Biochemist: The target is a DUF218 domain-containing protein from Bacteroidota.

Target sequence: MNNIILVLGAPNDAQGNLTTMAQDRLNCAFNLHLANPGFKILCTGGFGAHFNITEKPHYFYAYQFLMERGVPEQALEEGILSTNTITDFQLVKELVWQKKPDLLIVITSDFHMERAQILYSRYLNYPKVMFVPAISSLAKEDITRLIEHESRAKEILRKDIHMP

Starting binder: MELYEKINEKFSKLFKRLKGMTKEEARKALFRVAENILEEAEKEDEDEMPLSVALVLLQQASQIILKKKDD

Modelled complex:
């Protein structure tokens, strides 16, 4: 059995502290792993000016978070040095299609899920997939701003099919 | 349609609707999703993996419901 929980990266601050958004996604992945200890966890997230400006990739902090909560290192795949959602799926595609998991679980924030699914179908498109939204615990003001950002990004995506 | 696809579809629809529901409506809606998933699983050779993922989805939906105020 080769099953993978793919967790899309979210920002960390300049000290490497995970944002609430990142922690909500990772807590969702942690709970799924507790229910399915044989699942491997694959976190994405490298570097970017609005994402992670530290000397370590975002997935390093994500894996620290999971190991601190008891996820064994052997359950963690080598992280993906992506910079956005498109590269999340582009860089994971070869790994997933080579491993041919019985089920791929994709975790991202509830507000991001629609855009993530569009990009998934364009750039990864592995057929045995389930999408698990991480329910956001962010403040109302932050959620509103993120929903507006997602709306603009989805509008651009609908007008431009091939935008790497 | 495979069981994992049916689970994925039912929960996607549920999550879109939950924010507009009262706590009582949301509880009933979640219960009906769970019943439908069990019925679909009984029609097929059971695939334990999609059902274990469904349990996590139930947990996520329950967290939303528990935060709602009673009317």
């Amino acid at each position: 059995m080769n099953n993978i929980i793919l967790v899309l990266g979210a920002p960390n601050d300049a000290q490497g502290n995970l944002t609430t958004m990142a922690q909500d996604r990772l807590n969702c992945a942690f709970n799924l792993h507790l229910a399915n200890p044989g699942f491997k966890i694959l976190c994405t997230g490298g570097f970017g000016a609005h994402f992670n400006i530290t000397e370590k990739p975002h997935y390093f902090y994500a894996y620290q978070f999971l190991m601190e909560r008891g996820v064994p290192e052997q359950a963690l795949e080598e992280g993906i040095l992506s910079t956005n959602t498109i590269t999340d799926f582009q860089l994971v595609k070869e790994l997933v299609w080579q491993k041919k998991p019985d089920l791929l679980i994709v975790i991202t924030s509830d507000f991001h899920m629609e855009r993530a699914q569009i990009l998934y179908s364009r750039y990864l498109n592995y057929p045995k997939v389930m999408f698990v939204p991480a329910i956001s615990s962010l403040a109302k003001e932050d959620i509103t701003r993120l929903i507006e950002h997602e709306s603009r990004a989805k509008e651009i995506l609908r007008k431009d099919i091939h935008m790497p | 349609m495979e069981l994992y696809e049916k689970i994925n579809e039912k929960f996607s629809k549920l999550f879109k609707r939950l924010k507009g529901m009262t706590k009582e409506e949301a509880r009933k809606a979640l219960f009906r999703v769970a019943e439908n998933i069990l019925e679909e699983a009984e029609k097929e050779d059971e695939d334990e993996m999609p059902l274990s993922v469904a349990l996590v989805l139930l947990q996520q939906a329950s967290q939303i419901i528990l935060k709602k105020k009673d009317d």

Structural biologist: All the structures and outcomes here are a model's predictions, plausible but unverified by measurement.

Biochemist: Take glutamate in place of the binder's Lys13, which has no lasting target contact. Briefly, what happens to binding?

Structural biologist: No effect is predicted, so the starting design remains the running best. Glutamate makes no contact either, which probably explains why reversing the charge matters so little.

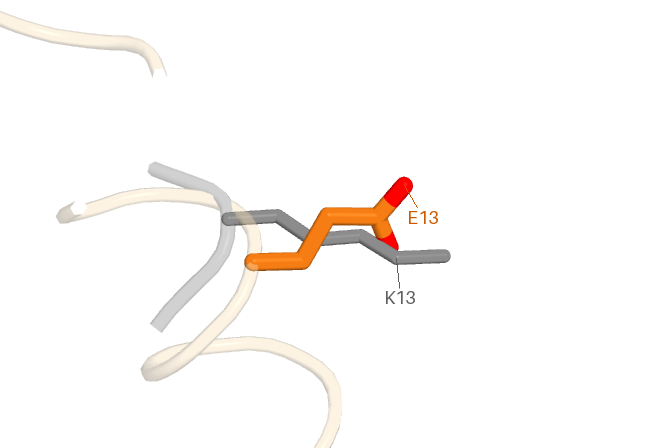
Glutamate in place of Lys13, with no target residue near enough to draw; close-ups show old side chains gray, new ones orange and target residues blue. These views use one predicted model apiece and draw its polar contacts as dashes; the discussion ignores those that don't recur across predictions.

Biochemist: Now glutamine in place of Met49 and arginine in place of Val53. The methionine touches target Asn3, Phe39 and Leu103; the valine, target Leu32, Ile105 and Met130. Does this variant bind more tightly?

Structural biologist: No, far less tightly by prediction, with no reliable pose. Burying a charge among greasy residues is probably costly, but either swap could be responsible.

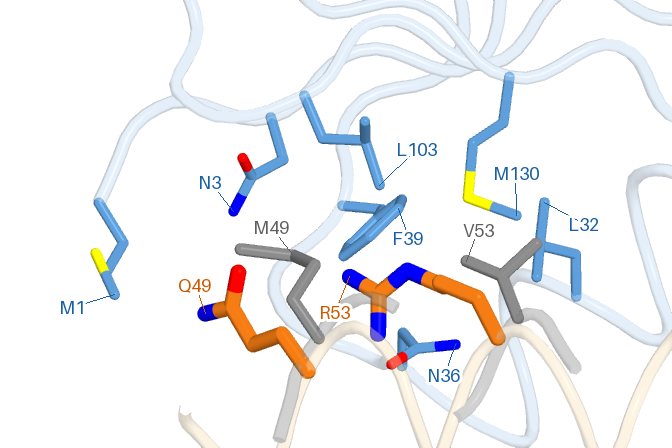
Arginine at 53 and glutamine at 49, overlaid on the earlier pose near target Leu32, Phe39, Leu103 and Met130.

Biochemist: Binder Ser52 hydrogen-bonds to target Asn36. Determine whether binding rises with lysine in its place.

Structural biologist: No, predicted binding falls steeply, and the placement becomes uncertain. Lysine may be too long for a spot suited to a short hydroxyl side chain.

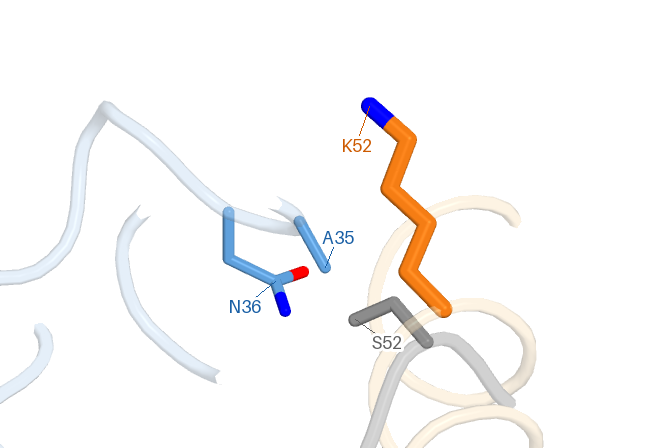
Lysine in place of Ser52, beside target Ala35 and Asn36.

Biochemist: Consider aspartate in place of Met49, and valine in place of Leu57, which touches target Val132. Is this a better binder?

Structural biologist: They're predicted to be on par, so neither swap stays. The pose shifts: Asp49 makes no lasting contact, while Val57 and binder Phe11 meet target Met130. New contacts may offset lost ones.

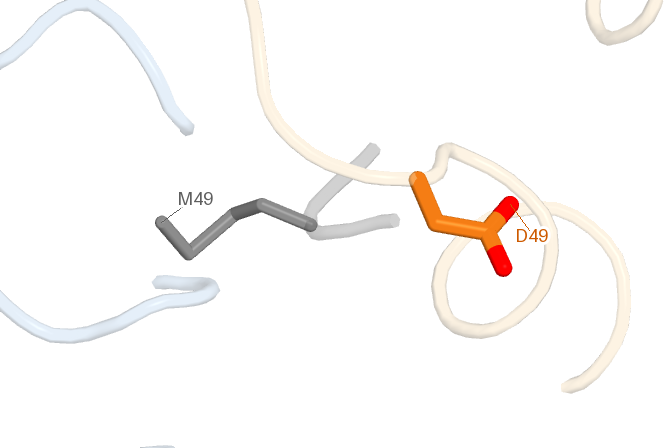
Aspartate in place of Met49, with the old binder overlaid on the new pose and no target residue close enough to show.

Biochemist: What is the net effect of tryptophan in place of Pro50, which lacks a stable contact, and threonine in place of Val56, which touches target Leu32?

Structural biologist: No net effect is predicted, and both are dropped. Trp50 finds no partner; Thr56, about valine's size, touches target Leu32 and Ala35. Binder Ser52 gains a hydrogen bond and Asn8 loses one, perhaps an even trade.

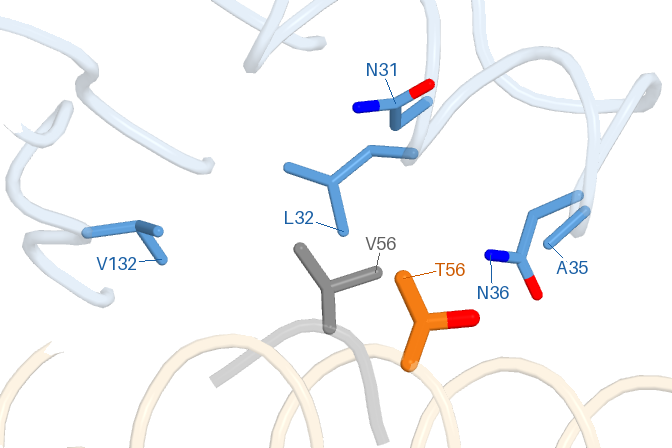
Threonine in place of Val56, near target Leu32, Ala35 and Asn36.

Biochemist: Next, histidine in place of Tyr4 and methionine in place of Ser12. The tyrosine lies against target Leu103, Lys128, Val129 and Met130; the serine has no regular partner. Briefly, the effect on binding?

Structural biologist: The pair greatly improves predicted binding and gives a new running best. His4 keeps most of tyrosine's contacts and hydrogen-bonds to the backbone of target Pro127. Met12 reaches target Phe131 and Pro133. Both the polar bond and the added nonpolar contact may contribute.

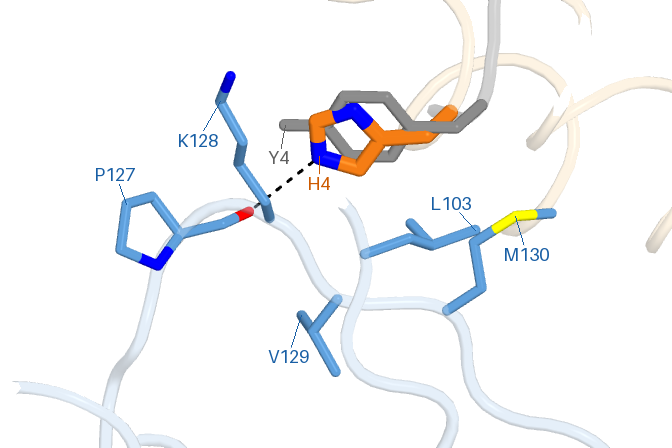
Histidine in place of Tyr4, with target Leu103, Pro127, Lys128 and Met130.

Biochemist: Take asparagine in place of that His4, and phenylalanine in place of Met49, now touching target Met1 and Phe39. Is binding tighter?

Structural biologist: No, it's predicted to be much weaker. Asn4 bonds to the backbone of target Val129 instead of Pro127 and loses target Lys128, while Phe49 makes no lasting contact. Either loss could matter.

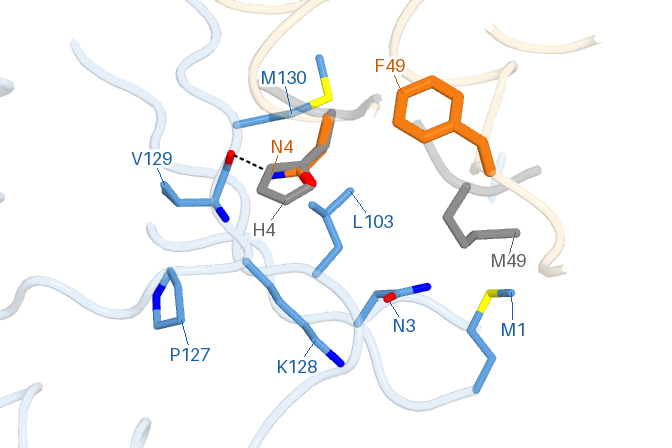
Asparagine at 4 and phenylalanine at 49, with target Met1, Leu103, Pro127 and Val129.

Biochemist: Binder Met12 rests against target Phe131 and Pro133. Determine whether binding rises with isoleucine in its place.

Structural biologist: No, it falls in the prediction. Ile12 keeps target Pro133 but misses Phe131. This suggests that methionine's longer, flexible reach matters as well as its greasiness.

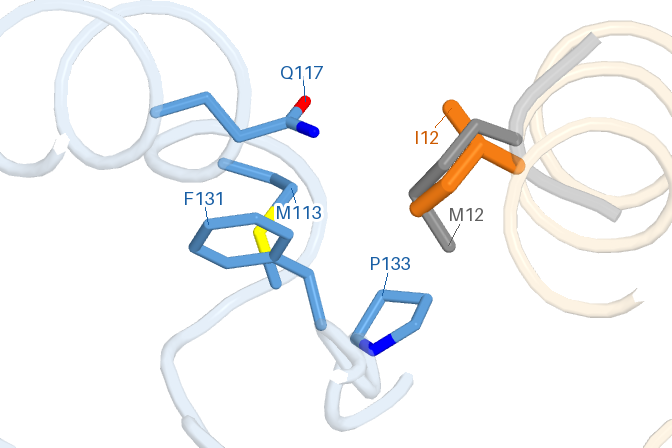
Isoleucine in place of Met12, near target Phe131 and Pro133.

Biochemist: Now aspartate in place of Val53, which touches target Ile105 and Met130, and leucine in place of Ile64, which touches target Ile135. Is that a better binder?

Structural biologist: It's predicted to be far poorer, without a trustworthy pose. I suspect the carboxylate in nonpolar surroundings, though the leucine can't be cleared.

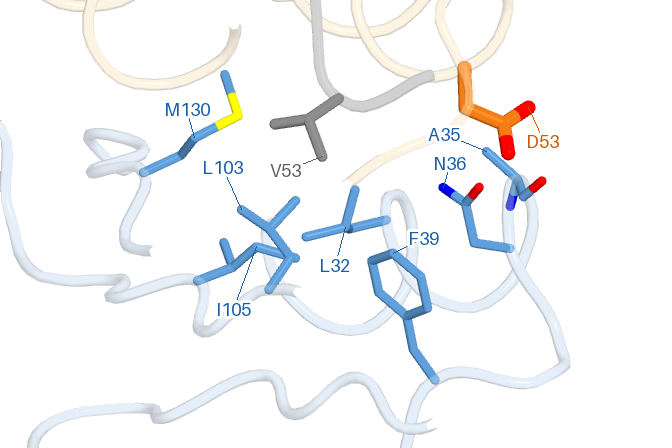
Aspartate in place of Val53, overlaid on the earlier pose near target Leu32, Ile105 and Met130.

Biochemist: Binder Asn8 touches target Met130 and Phe131 and hydrogen-bonds to the latter's backbone. What is the net effect of leucine in its place?

Structural biologist: A large predicted loss, and the model can't place the binder with confidence. Leucine is similar in size, but its side chain cannot hydrogen-bond, so it probably leaves the target strand's backbone unsatisfied.

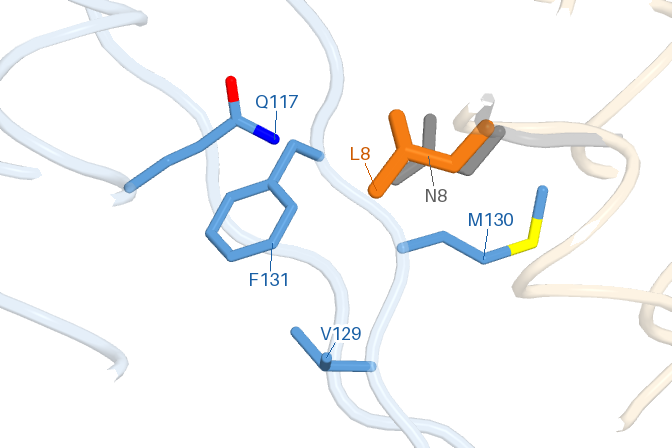
Leucine in place of Asn8, overlaid on the earlier pose beside target Val129, Met130 and Phe131.

Biochemist: And leucine in place of Asn8 together with isoleucine in place of Val56, the neighbor of target Leu32? Briefly, how does binding respond?

Structural biologist: The pair severely impairs predicted binding. In a shifted pose, Leu8 meets target Pro133, Ile56 touches target Asn31 and Leu32, and binder His4 loses its backbone bond. Leucine alone already does badly, so this says little about isoleucine.

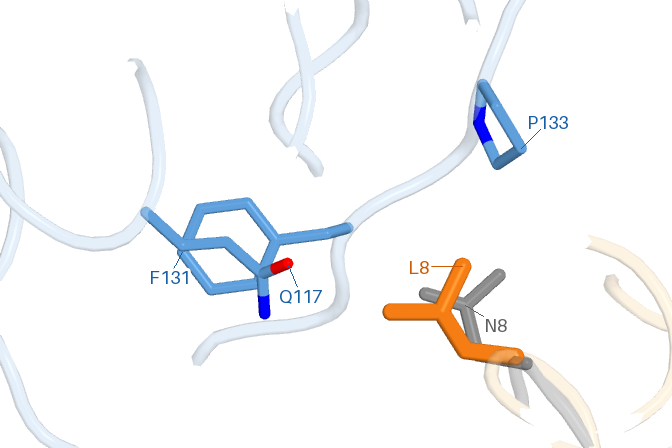
Leucine in place of Asn8, near target Phe131 and Pro133, with the old binder overlaid on the new pose.

Biochemist: With phenylalanine in place of Val53, next to target Ile105 and Met130, does the binder hold more tightly?

Structural biologist: No, far less tightly by prediction, and no dependable pose emerges. The ring is suitably nonpolar but probably too bulky for this space.

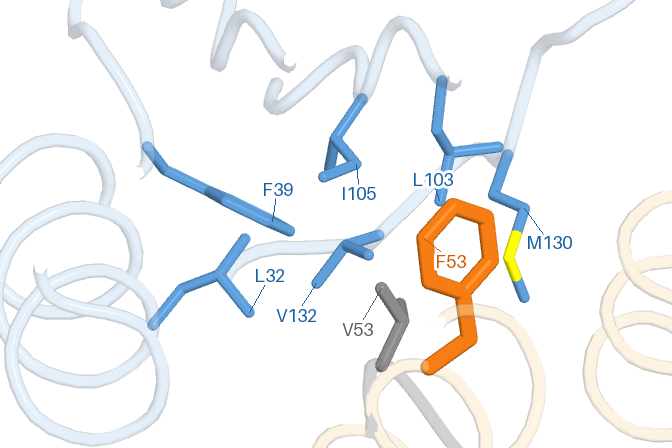
Phenylalanine in place of Val53, overlaid on the earlier pose among target Leu32, Phe39, Ile105 and Met130.

Biochemist: Determine whether binding rises with serine in place of that same Val53 and isoleucine in place of Leu57, which touches target Val132.

Structural biologist: No, predicted binding drops sharply. The pose moves, Ser53 only grazes target Leu103 and Met130, and Ile57 meets Met130. Despite the second swap, this fits the idea that position 53 needs a compact hydrophobic side chain.

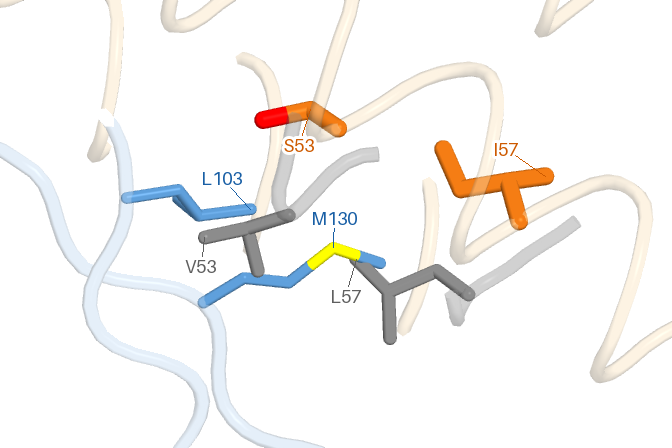
Serine at 53 and isoleucine at 57, near target Leu103 and Met130, with the old binder overlaid on the new pose.

Biochemist: Is the binder better with phenylalanine in place of Val56, which touches only target Leu32?

Structural biologist: Yes, it's the better binder by prediction and becomes the running best. The ring keeps target Leu32 and adds Cys28, Asn31 and Val132, spanning helix and strand. It apparently fills room that valine leaves empty.

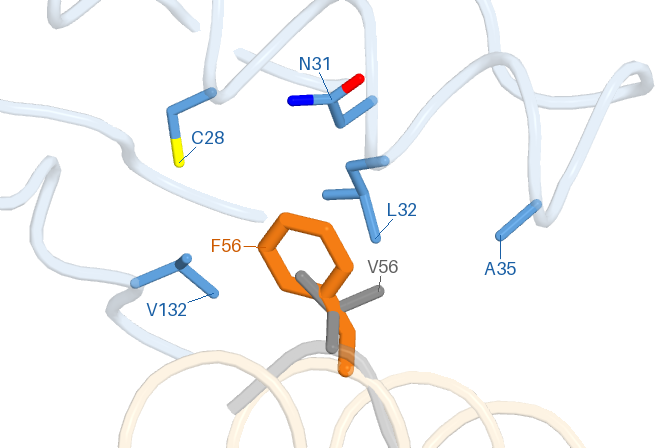
Phenylalanine in place of Val56, among target Cys28, Asn31, Leu32 and Val132.

Biochemist: What is the net effect of glutamine in place of Lys67, which doesn't engage the target?

Structural biologist: None is predicted, so lysine stays. Glutamine makes no contact either, and the charge seems unimportant here.

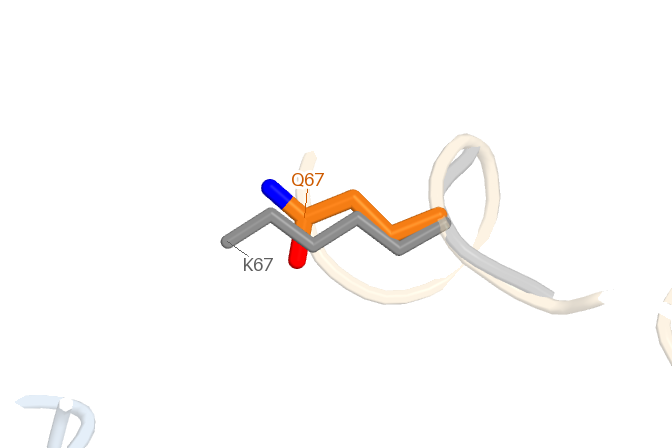
Glutamine in place of Lys67, with no target residue in drawing range.

Biochemist: Take alanine in place of Met49, currently touching target Met1, Asn3 and Phe39, and glycine in place of Ala54, which has no lasting contact. Briefly, what about binding?

Structural biologist: Predicted binding improves, and both swaps enter the running best. Ala49 touches target Phe39 and Leu103, and Gly54 brushes target Met130. Binder His4 and Pro50 pick up target Leu103, and binder Val53 gains target Phe39. Smaller residues may let the helix sit closer, though neither swap can be credited alone.

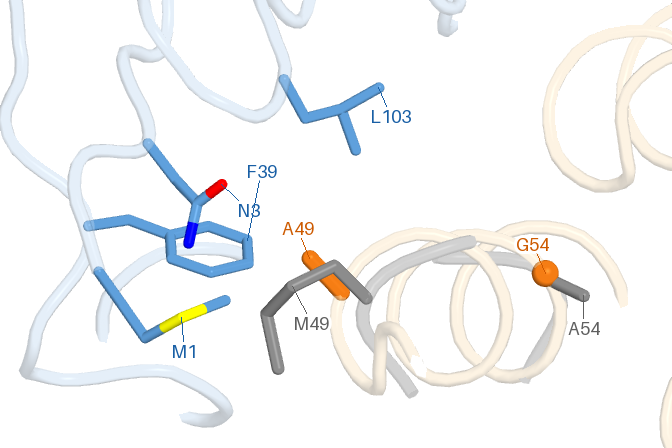
Alanine at 49 and glycine at 54, with target Met1, Asn3, Phe39 and Leu103.

Biochemist: Now serine in place of Glu44, in a binder loop, with glutamine in place of Lys67. Neither old residue engages the target. Is binding tighter?

Structural biologist: No, it's predicted to be about as tight, so neither is kept. Both new residues stay clear of the target. Binder Asp47 touches target Met1 but nears the like-charged target Asp102, with no evident net benefit.

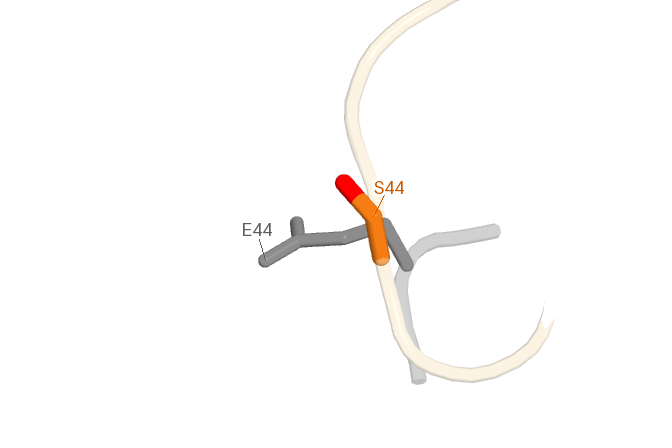
Serine in place of Glu44, with no target residue near enough to draw.

Biochemist: Binder Pro50 now touches target Leu103. Determine whether binding rises with alanine in its place.

Structural biologist: No, predicted binding stays flat, and proline remains. Ala50 only skims target Leu103 and Met130, suggesting that proline's contact contributes little.

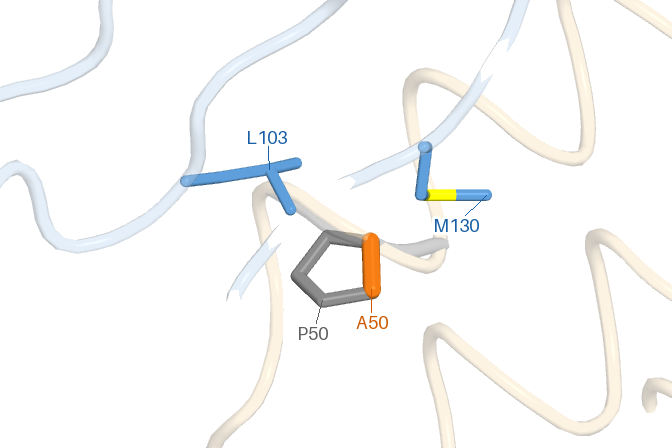
Alanine in place of Pro50, near target Leu103 and Met130.

Biochemist: Which design is best overall?

Structural biologist: The one carrying His4, Met12, Ala49, Gly54 and Phe56. It has a confidently modelled interface and is predicted to bind far better than the start.

Its sequence: MELHEKINEKFMKLFKRLKGMTKEEARKALFRVAENILEEAEKEDEDEAPLSVGLFLLQQASQIILKKKDD

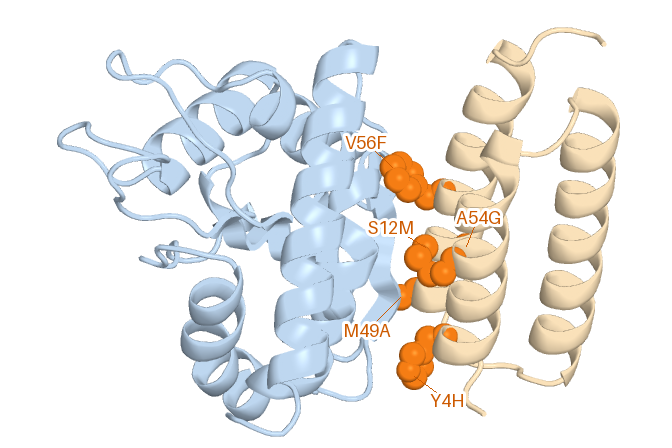
The whole final complex, target pale blue and binder pale orange, with side chains that differ from the start as orange spheres.

Biochemist: So what does this target want from a binder?

Structural biologist: The predictions favor nonpolar contact edged with hydrogen bonds. On the binder's first helix, they favor His4 and Asn8 bonding to the backbone of target Pro127 and Phe131, and a long, flexible Met12 reaching target Phe131 and Pro133.

On the third helix, they favor a small, polar Ser52 facing target Asn36, a compact Val53 against target Phe39, Ile105 and Met130, and an aromatic Phe56 between target Leu32 and Val132. Small residues at 49 and 54 help as a pair. Binder Leu57, Gln60 and Ile64 extend the interface along target Val132, Pro133 and Ile135, though no variant isolates their worth.

They disfavor leucine at binder position 8, isoleucine at 12, lysine at 52 and bulk at 53, and probably polar or charged groups at 53 too. The charge changes at 13, 44 and 67, away from the target, offer no predicted gain.